# Substitutions in an antibody Fv against a stress-response A/B barrel protein

The target was a bacterial stress-response A/B barrel domain-containing protein: MIRHIVMVKLPQEIRAEAVEAIEAGMAPLPGKLSEIKYMDVGANISSSPKAHDLAIVLDFEDEAGLGVFAADPDHKEVVSYIRSRAESISIVDYVL

The starting binder was an antibody Fv: VH: EVQLEQSGAELMKPGASVKISCKATGYTFSGLAIEWIKQRPGHSLEWIGEIYFKSGVAYYNEKVKGKVTFTADASSNTAYMQLSSLTSEDSAVYYCARRPFPYSYWGQGTTLTVSS VL: DIELTQSPATLSVTPGDSVSLSCRASQSIDDFIHWYQQKSHESPRLLIKYDNSLESGIPSRFSGSGSGTDFTLSINSVETEDFGVYFCQQELSLPYTFGGGTKLDIK

Predicted complex (target, then binder):
Amino acid sequence: MIRHIVMVKLPQEIRAEAVEAIEAGMAPLPGKLSEIKYMDVGANISSSPKAHDLAIVLDFEDEAGLGVFAADPDHKEVVSYIRSRAESISIVDYVL
Amino acid sequence: EVQLEQSGAELMKPGASVKISCKATGYTFSGLAIEWIKQRPGHSLEWIGEIYFKSGVAYYNEKVKGKVTFTADASSNTAYMQLSSLTSEDSAVYYCARRPFPYSYWGQGTTLTVSS
Amino acid sequence: DIELTQSPATLSVTPGDSVSLSCRASQSIDDFIHWYQQKSHESPRLLIKYDNSLESGIPSRFSGSGSGTDFTLSINSVETEDFGVYFCQQELSLPYTFGGGTKLDIK
């Protein structure tokens, strides 16, 4: 089992709307992709200056499942949105 | 189903201002932006910028700085683009399109003609 | 800004021919490229998203390939309804940019 974690920092002026857009884009993916064994998308509640604005957590059985997710066009729409607007994107993958 | 309906064609004089509308129907409001794209005759498509319905926050292509102003009315699901100090280079078809997904939903276009 | 260069500017073909349309980016855009068809007096229509993913309802004679900076839209056995202008678009970096278009004409 592989856990994929993404943390995103967004410009302040679009934060609330961008978080909502990312949540909406991610929401249908577990119903489409059986490779996604777990998904959680959470908006930040911390006031810390170190905090990011949103986290995405996904579990896959193996690297093949992660690869299917990475190549999915509906997921890529969310990636494009994030990459074009985010101030910072941090990723970690690890074995459960 | 999302639909984008734009206001009708405009014939304007140089130096005037014009306001073009884009009304969104067929979905709930949730963090979506309206994109604006310009197409001059014989030229390619040009991304002008975007506006978020809920916040009214707008981003502009640097090439249109000072020419274009976006506004939005969330209660009527309508985005607006105002062009000021019109010149013949502003003569184009202007499209609106939906975000965050690829531009699979486009308005029908609004033709702006600026002639003296 | 990322520039997209499409070639050829015009391509004249007979129905039944197979064609390839080129789009080159000024820097890598990975696979964040889309292809649109535009007919006279109409809005652009999305054909292919993310290099090679066919949009729902688009005929399978359309396909996309490439990566990085060099991309191709292929139409296998062109039909009369395929004539029009084809645009590529990058969606990696703001401002989003479009190619200059390739006009597909009947010979």
């Amino acid at each position: 089992m592989i856990r994929h974690i993404v943390m995103v920092k967004l410009p302040q002026e679009i934060r609330a709307e961008a978080v909502e857009a990312i949540e909406a884009g991610m929401a249908p993916l577990p119903g489409k992709l059986s490779e996604i064994k777990y998904m959680d998308v959470g908006a930040n509640i911390s006031s810390s200056p170190k905090a990011h604005d949103l986290a995405i957590v996904l579990d896959f059985e193996d690297e093949a499942g992660l690869g299917v997710f990475a190549a999915d066009p509906d997921h890529k729409e969310v990636v494009s949105y994030i990459r074009s607007r985010a101030e910072s994107i941090s990723i970690v993958d690890y074995v459960l | 189903e999302v639909q984008l309906e734009q206001s009708g064609a405009e014939l304007m004089k140089p130096g005037a201002s014009v306001k073009i509308s884009c009304k969104a129907t067929g979905y709930t409001f949730s963090g979506l932006a309206i994109e604006w794209i310009k197409q001059r005759p014989g030229h390619s498509l040009e991304w002008i910028g975007e506006i978020y319905f809920k916040s009214g926050v707008a981003y502009y292509n640097e090439k249109v700085k000072g020419k274009v102003t976006f506004t939005a009315d969330a209660s009527s699901n309508t985005a607006y683009m105002q062009l000021s100090s019109l010149t013949s280079e502003d003569s184009a078809v202007y499209y609106c399109a939906r975000r965050p997904f690829p531009y699979s939903y486009w308005g029908q276009g609004t033709t702006l003609t600026v002639s003296s | 800004d990322i520039e997209l260069t499409q070639s050829p500017a015009t391509l004249s073909v007979t129905p039944g021919d197979s064609v390839s349309l080129s789009c080159r980016a000024s820097q890598s855009i990975d696979d964040f490229i889309h292809w649109y068809q535009q007919k006279s007096h109409e809005s652009p229509r999305l054909l292919i998203k993310y290099d090679n993913s066919l949009e729902s309802g688009i005929p399978s004679r359309f396909s996309g390939s490439g990566s990085g900076t060099d991309f191709t839209l292929s139409i296998n056995s062109v039909e009369t309804e395929d004539f029009g202008v084809y645009f590529c678009q990058q969606e990696l970096s703001l401002p989003y940019t479009f190619g200059g278009g390739t006009k597909l004409d009947i010979k």

The site comprised a target loop bearing Glu13 and Ile14, a helical stretch including Glu17, Glu20 and Ala21, and another from Pro73 to Arg85. Binder residues are labelled VH or VL and numbered sequentially along each chain, and unlabelled residues belong to the target. All structures and outcomes came from computation, and real binding may differ. Each variant was built on, and compared with, the best design so far, termed the incumbent.

## Around Ser84, Lys76 and Ala21

The first variant carried VL Leu94→Lys, where the leucine had grazed Ser84. With this substitution, binding was predicted to be poorer. No reliable pose emerged, leaving the cause uncertain, although a positive charge may be unwelcome near Arg83 and Arg85.

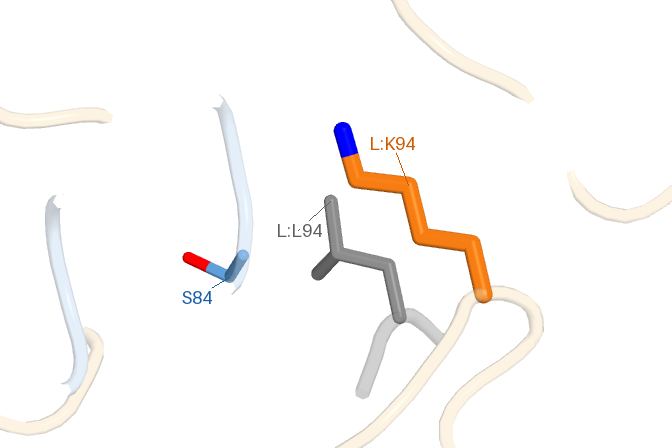
VL Leu94→Lys beside Ser84, with the old side chain gray, the new one orange and target residues blue. Each close-up shows one of several predicted models, with close polar atoms joined by dashes; the text counts only contacts that most of the models share.

VH Glu35→Lys and VL Asp31→Thr together replaced residues that formed salt bridges with Arg85 and Lys76, respectively. There was reason to expect neither stronger nor weaker binding. The lysine made no stable contact, while the threonine hydrogen-bonded to Lys76. Elsewhere, VH Tyr52 gained packing on Arg85 and VH Arg99 a hydrogen bond to Ser80, but VL Tyr50 and VL Glu91 lost contacts. Gains and losses may have cancelled.

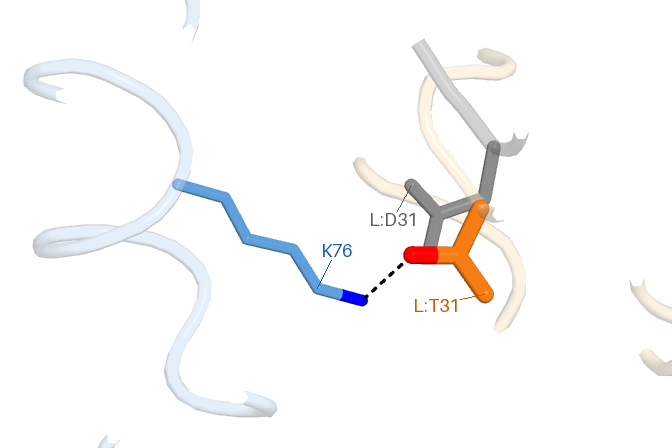
VL Asp31→Thr beside Lys76.

VH Gly31→Glu added a side chain where glycine had lightly touched Glu17, Glu20 and Ala21. Its predicted effect on binding was neutral. The glutamate packed against Ala21, a gain perhaps offset by bringing an acid near two others.

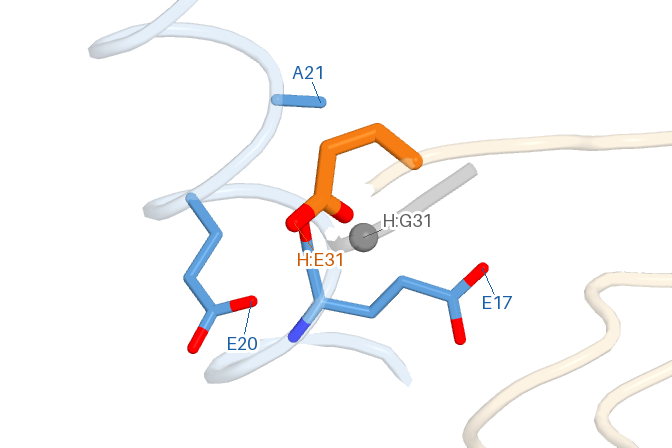
VH Gly31→Glu with Glu17, Glu20 and Ala21.

VL Asp31→Ser replaced the salt-bridge partner of Lys76. The binder carrying it outperformed the incumbent in predicted binding and took its place. Serine hydrogen-bonded to Lys76, as threonine had. The contacts did not explain the gain, though an exposed salt bridge often barely repays the cost of shedding water.

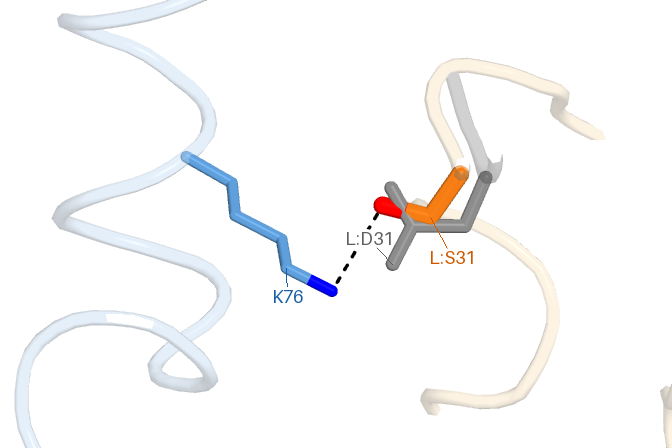
VL Asp31→Ser beside Lys76.

## CDR-H2 and the VL tyrosines

VH Ser55→His was paired with VL Tyr50→Arg. The serine had hydrogen-bonded to Glu17 through both backbone and side chain, and the tyrosine had rested on Pro73, Lys76 and Glu77. This variant lost much of its predicted affinity and had no dependable pose. Histidine may have crowded Glu17, or arginine may have substituted badly for a flat ring beside Lys76; the effects were not separated.

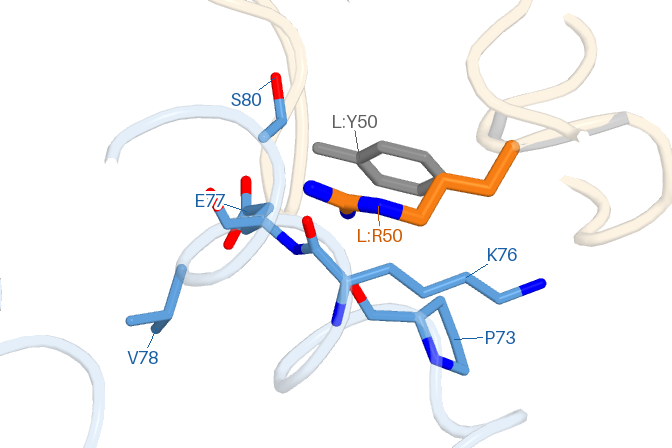
VL Tyr50→Arg, overlaid on the earlier pose, with Pro73, Lys76, Glu77 and Ser80.

Next came VH Phe53→Leu with VL Tyr96→Phe. The phenylalanine had brushed Glu17, while the tyrosine had packed on Ser84 and hydrogen-bonded to Ser84 and Arg85. The result was a tighter predicted binder, and both substitutions were carried forward. VH Leu53 still only brushed Glu17, and VL Phe96 kept the packing without the hydrogen bonds. The hydroxyl thus appeared dispensable, but neither substitution could be credited individually.

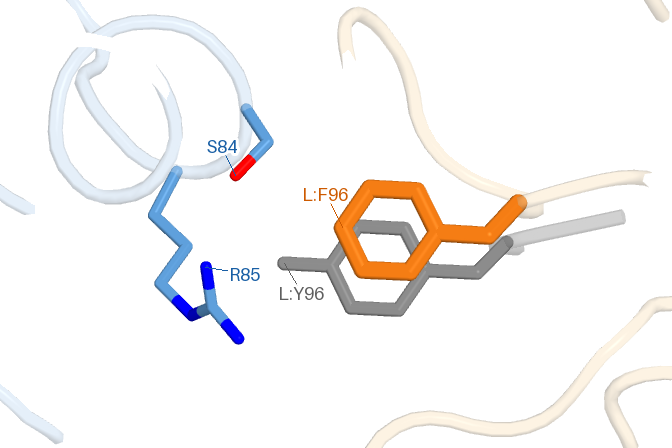
VL Tyr96→Phe with Ser84 and Arg85.

VH Lys54→Arg altered a residue that packed on Glu17 and hydrogen-bonded to it through the backbone. Binding was predicted to be comparable, and the incumbent stayed. Arginine preserved both contacts and added a salt bridge to Glu20, which was perhaps too exposed to contribute much.

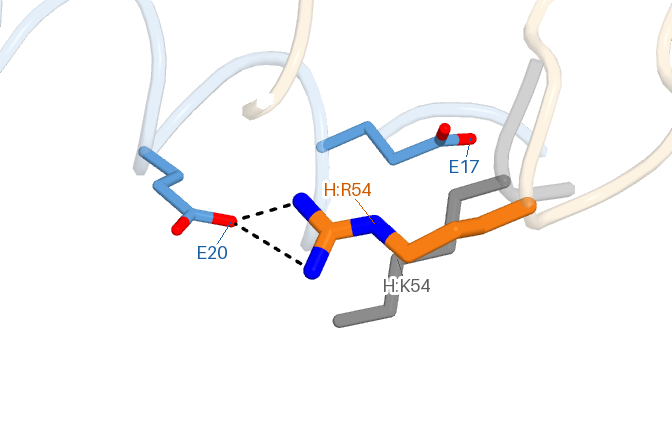
VH Lys54→Arg with Glu17 and Glu20.

## CDR-H3 and the two helical stretches

VH Tyr103→Phe removed the hydroxyl from a residue that scarcely reached Glu77. There was reason to expect unchanged binding strength. The phenylalanine had no persistent target contact, consistent with a peripheral position.

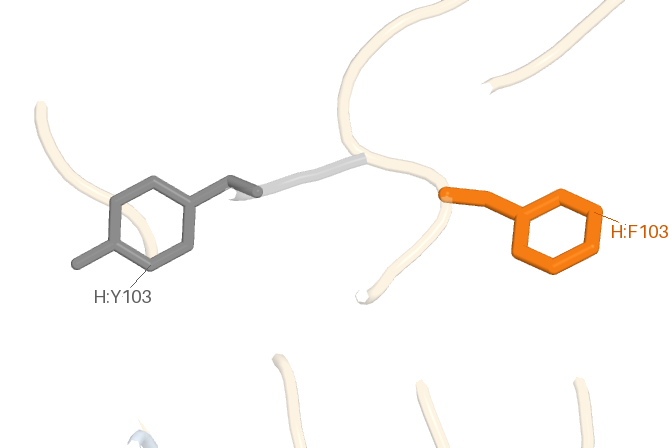
VH Tyr103→Phe, with the earlier binder overlaid on the new pose and no target residue near enough to draw.

VH Pro100→Val replaced a proline that lay against Tyr81. The computed effect on binding was neutral. Valine made only slight contact with Glu77, suggesting that the proline's packing on Tyr81 was not essential.

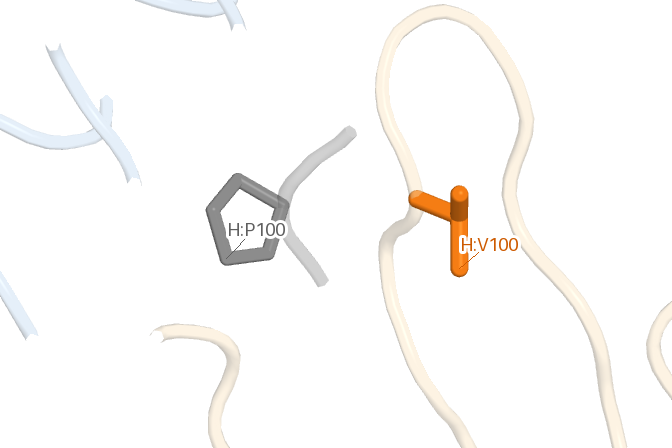
VH Pro100→Val, with the earlier binder overlaid on the new pose and no target residue within drawing range.

VH Gly31→Ala was combined with VH Gly56→Asn. The first glycine had skimmed Glu17, Ala21 and Tyr81, and the second had no stable contact. This binder matched the incumbent in predicted binding, so neither substitution was kept. Alanine packed on Glu17 and Ala21, while asparagine stayed clear of the target. As with glutamate, extra packing from VH position 31 brought no evident benefit.

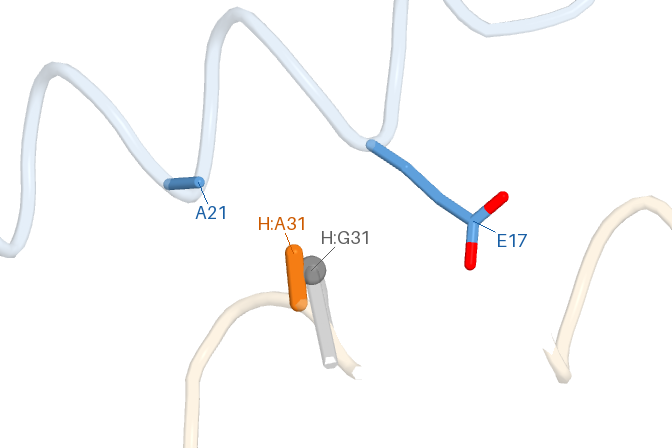
VH Gly31→Ala with Glu17 and Ala21.

VH Lys54→Arg was then tested with VL Glu91→Ser. The lysine contacted Glu17 as before, and the glutamate's backbone hydrogen-bonded to Ser80. The variant gained greatly in predicted affinity and became the incumbent. Arginine again bridged to Glu20, and serine bonded to Ser80 through its side chain as well as its backbone. VH Gly31 gained a backbone hydrogen bond to Tyr81, and VH Leu32 packed on Ala21 and Tyr81, while the VH Ser30 bond to Glu20 and VH Pro100 packing on Tyr81 were lost.

Since the arginine alone had been neutral, the gain probably arose from VL Ser91, by itself or in concert with it. A small, uncharged side chain may have let the helix bearing Ser80 seat more closely.

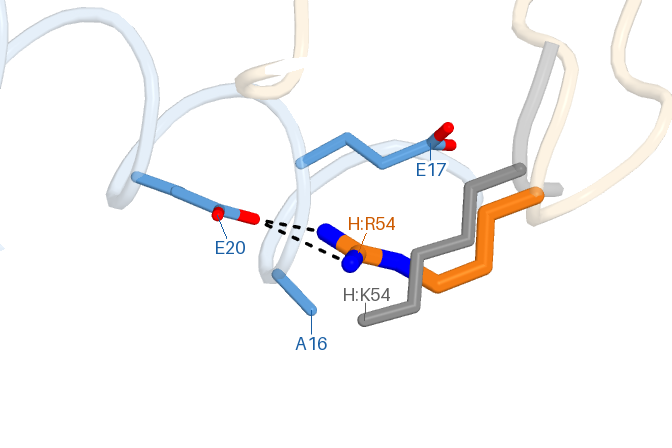
VH Lys54→Arg with Ala16, Glu17 and Glu20.

VH Phe101→Thr and VH Pro102→Tyr were introduced together. The phenylalanine had packed on Asp74 and Glu77, with a backbone hydrogen bond to the latter, and the proline had grazed Glu77. The result was a far looser predicted binder. Threonine only just reached Glu77, and tyrosine made no lasting contact. VH Arg99 lost its hydrogen bonds to Glu77 and Ser80, and VH Leu32 left Tyr81, suggesting a disturbance beyond the substituted positions.

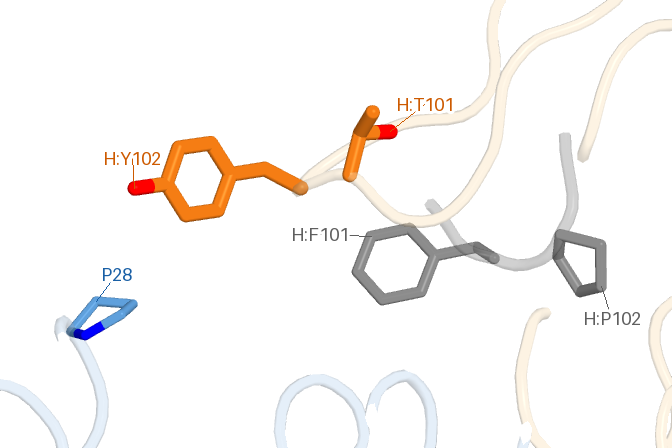
VH Phe101→Thr and VH Pro102→Tyr near Pro28, with the earlier binder overlaid on the new pose.

VH Pro102→Tyr was also made alone, again replacing the light contact with Glu77. Binding was predicted to be much poorer. Tyrosine now packed on Glu77, but VH Arg99 lost its bond to that residue's backbone, and VH Leu32 left Ala21 and Tyr81. The proline probably mattered by shaping CDR-H3. Because this substitution sufficed for a large loss, the cost of VH Phe101→Thr remained unknown.

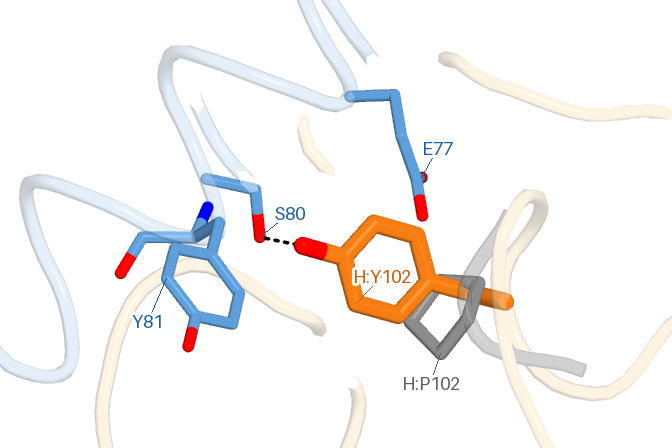
VH Pro102→Tyr with Glu77, Ser80 and Tyr81.

## The flanking loops

VH Ala58→Gly and VL Ser93→Gln changed two residues without stable target contacts. There was reason to expect weaker binding. Glycine remained out of contact and glutamine grazed Ser84, while VH Leu32 lost its packing on Ala21 and Tyr81, and VH Phe101 its packing on Asp74. Local contacts did not explain this, though added flexibility or bulk could have shifted the loops.

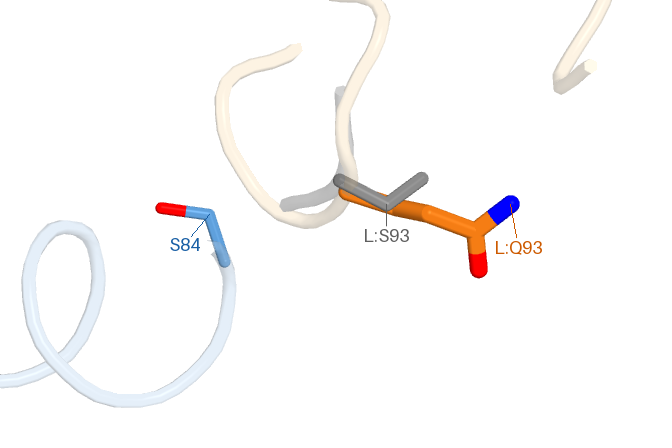
VL Ser93→Gln beside Ser84.

VH Val57→His accompanied VL Phe32→Val. The valine had packed on Glu13 and Ile14, and the phenylalanine had covered Lys76, Val79 and Ser80. The predicted effect was strongly unfavorable. Histidine retained both contacts, but the new valine only brushed Ser80. VH Leu32 again lost its packing and VH Arg99 its bond to the Glu77 backbone, despite new hydrogen bonds from VH Ser30 and VH Ser55. Loss of the aromatic ring was a plausible cause, although it was not tested alone.

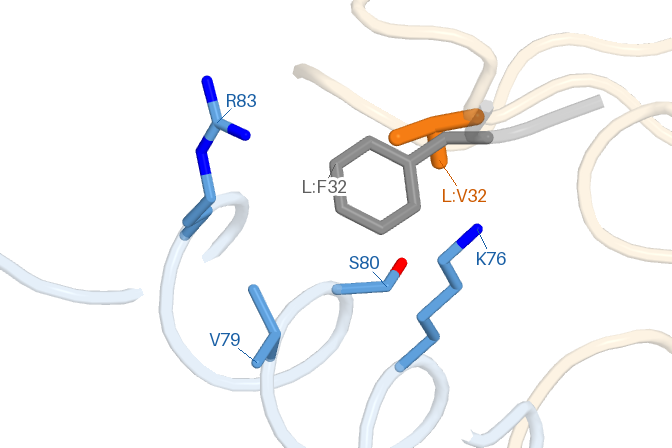
VL Phe32→Val with Lys76, Val79, Ser80 and Arg83.

## The assembled interface

The best design carried VH Phe53→Leu, VH Lys54→Arg, VL Asp31→Ser, VL Glu91→Ser and VL Tyr96→Phe. It had a confidently modelled interface and was predicted to bind far better than the starting Fv.

Its sequence was: VH: EVQLEQSGAELMKPGASVKISCKATGYTFSGLAIEWIKQRPGHSLEWIGEIYLRSGVAYYNEKVKGKVTFTADASSNTAYMQLSSLTSEDSAVYYCARRPFPYSYWGQGTTLTVSS VL: DIELTQSPATLSVTPGDSVSLSCRASQSIDSFIHWYQQKSHESPRLLIKYDNSLESGIPSRFSGSGSGTDFTLSINSVETEDFGVYFCQQSLSLPFTFGGGTKLDIK

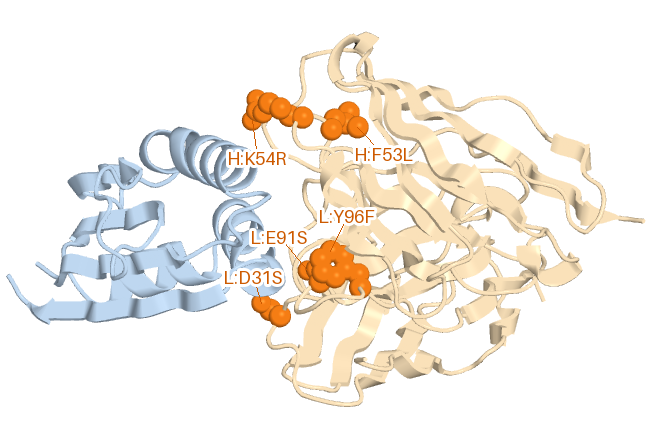
The final complex, with the target pale blue, the binder pale orange and side chains that differ from the start as orange spheres.

## What the target wants from a binder

The predictions favored aromatic cover of the helix from Pro73 to Arg85, supplied by VL Phe32, VL Tyr50, VL Phe96 and VH Phe101, although none was varied alone. They also favored small hydroxyl side chains over acids at VL 31, facing Lys76, and probably at VL 91, facing Ser80. VH Pro102 appeared to support VH Arg99 against Glu77 and Ser80, and VH Leu32 packing on Ala21 and Tyr81 accompanied the large gain and was lost in several weaker variants.

In the best model, VH Tyr52, VH Arg54 and VH Ser55 held Glu17, VH Val57 and VH Tyr59 covered Ile14, and VH Glu35 and VH Glu50 paired with Arg85. Salt bridges were nonetheless a poor guide: adding one at Glu20 was neutral, and exchanging one at Lys76 for a serine hydrogen bond improved predicted binding.

The predictions argued against lysine at VL 94 and tyrosine at VH 102. Less certainly, since these came in pairs, they disfavored removing the rings at VL 32 and VL 50, enlarging VH Ser55, and combining glycine at VH 58 with glutamine at VL 93.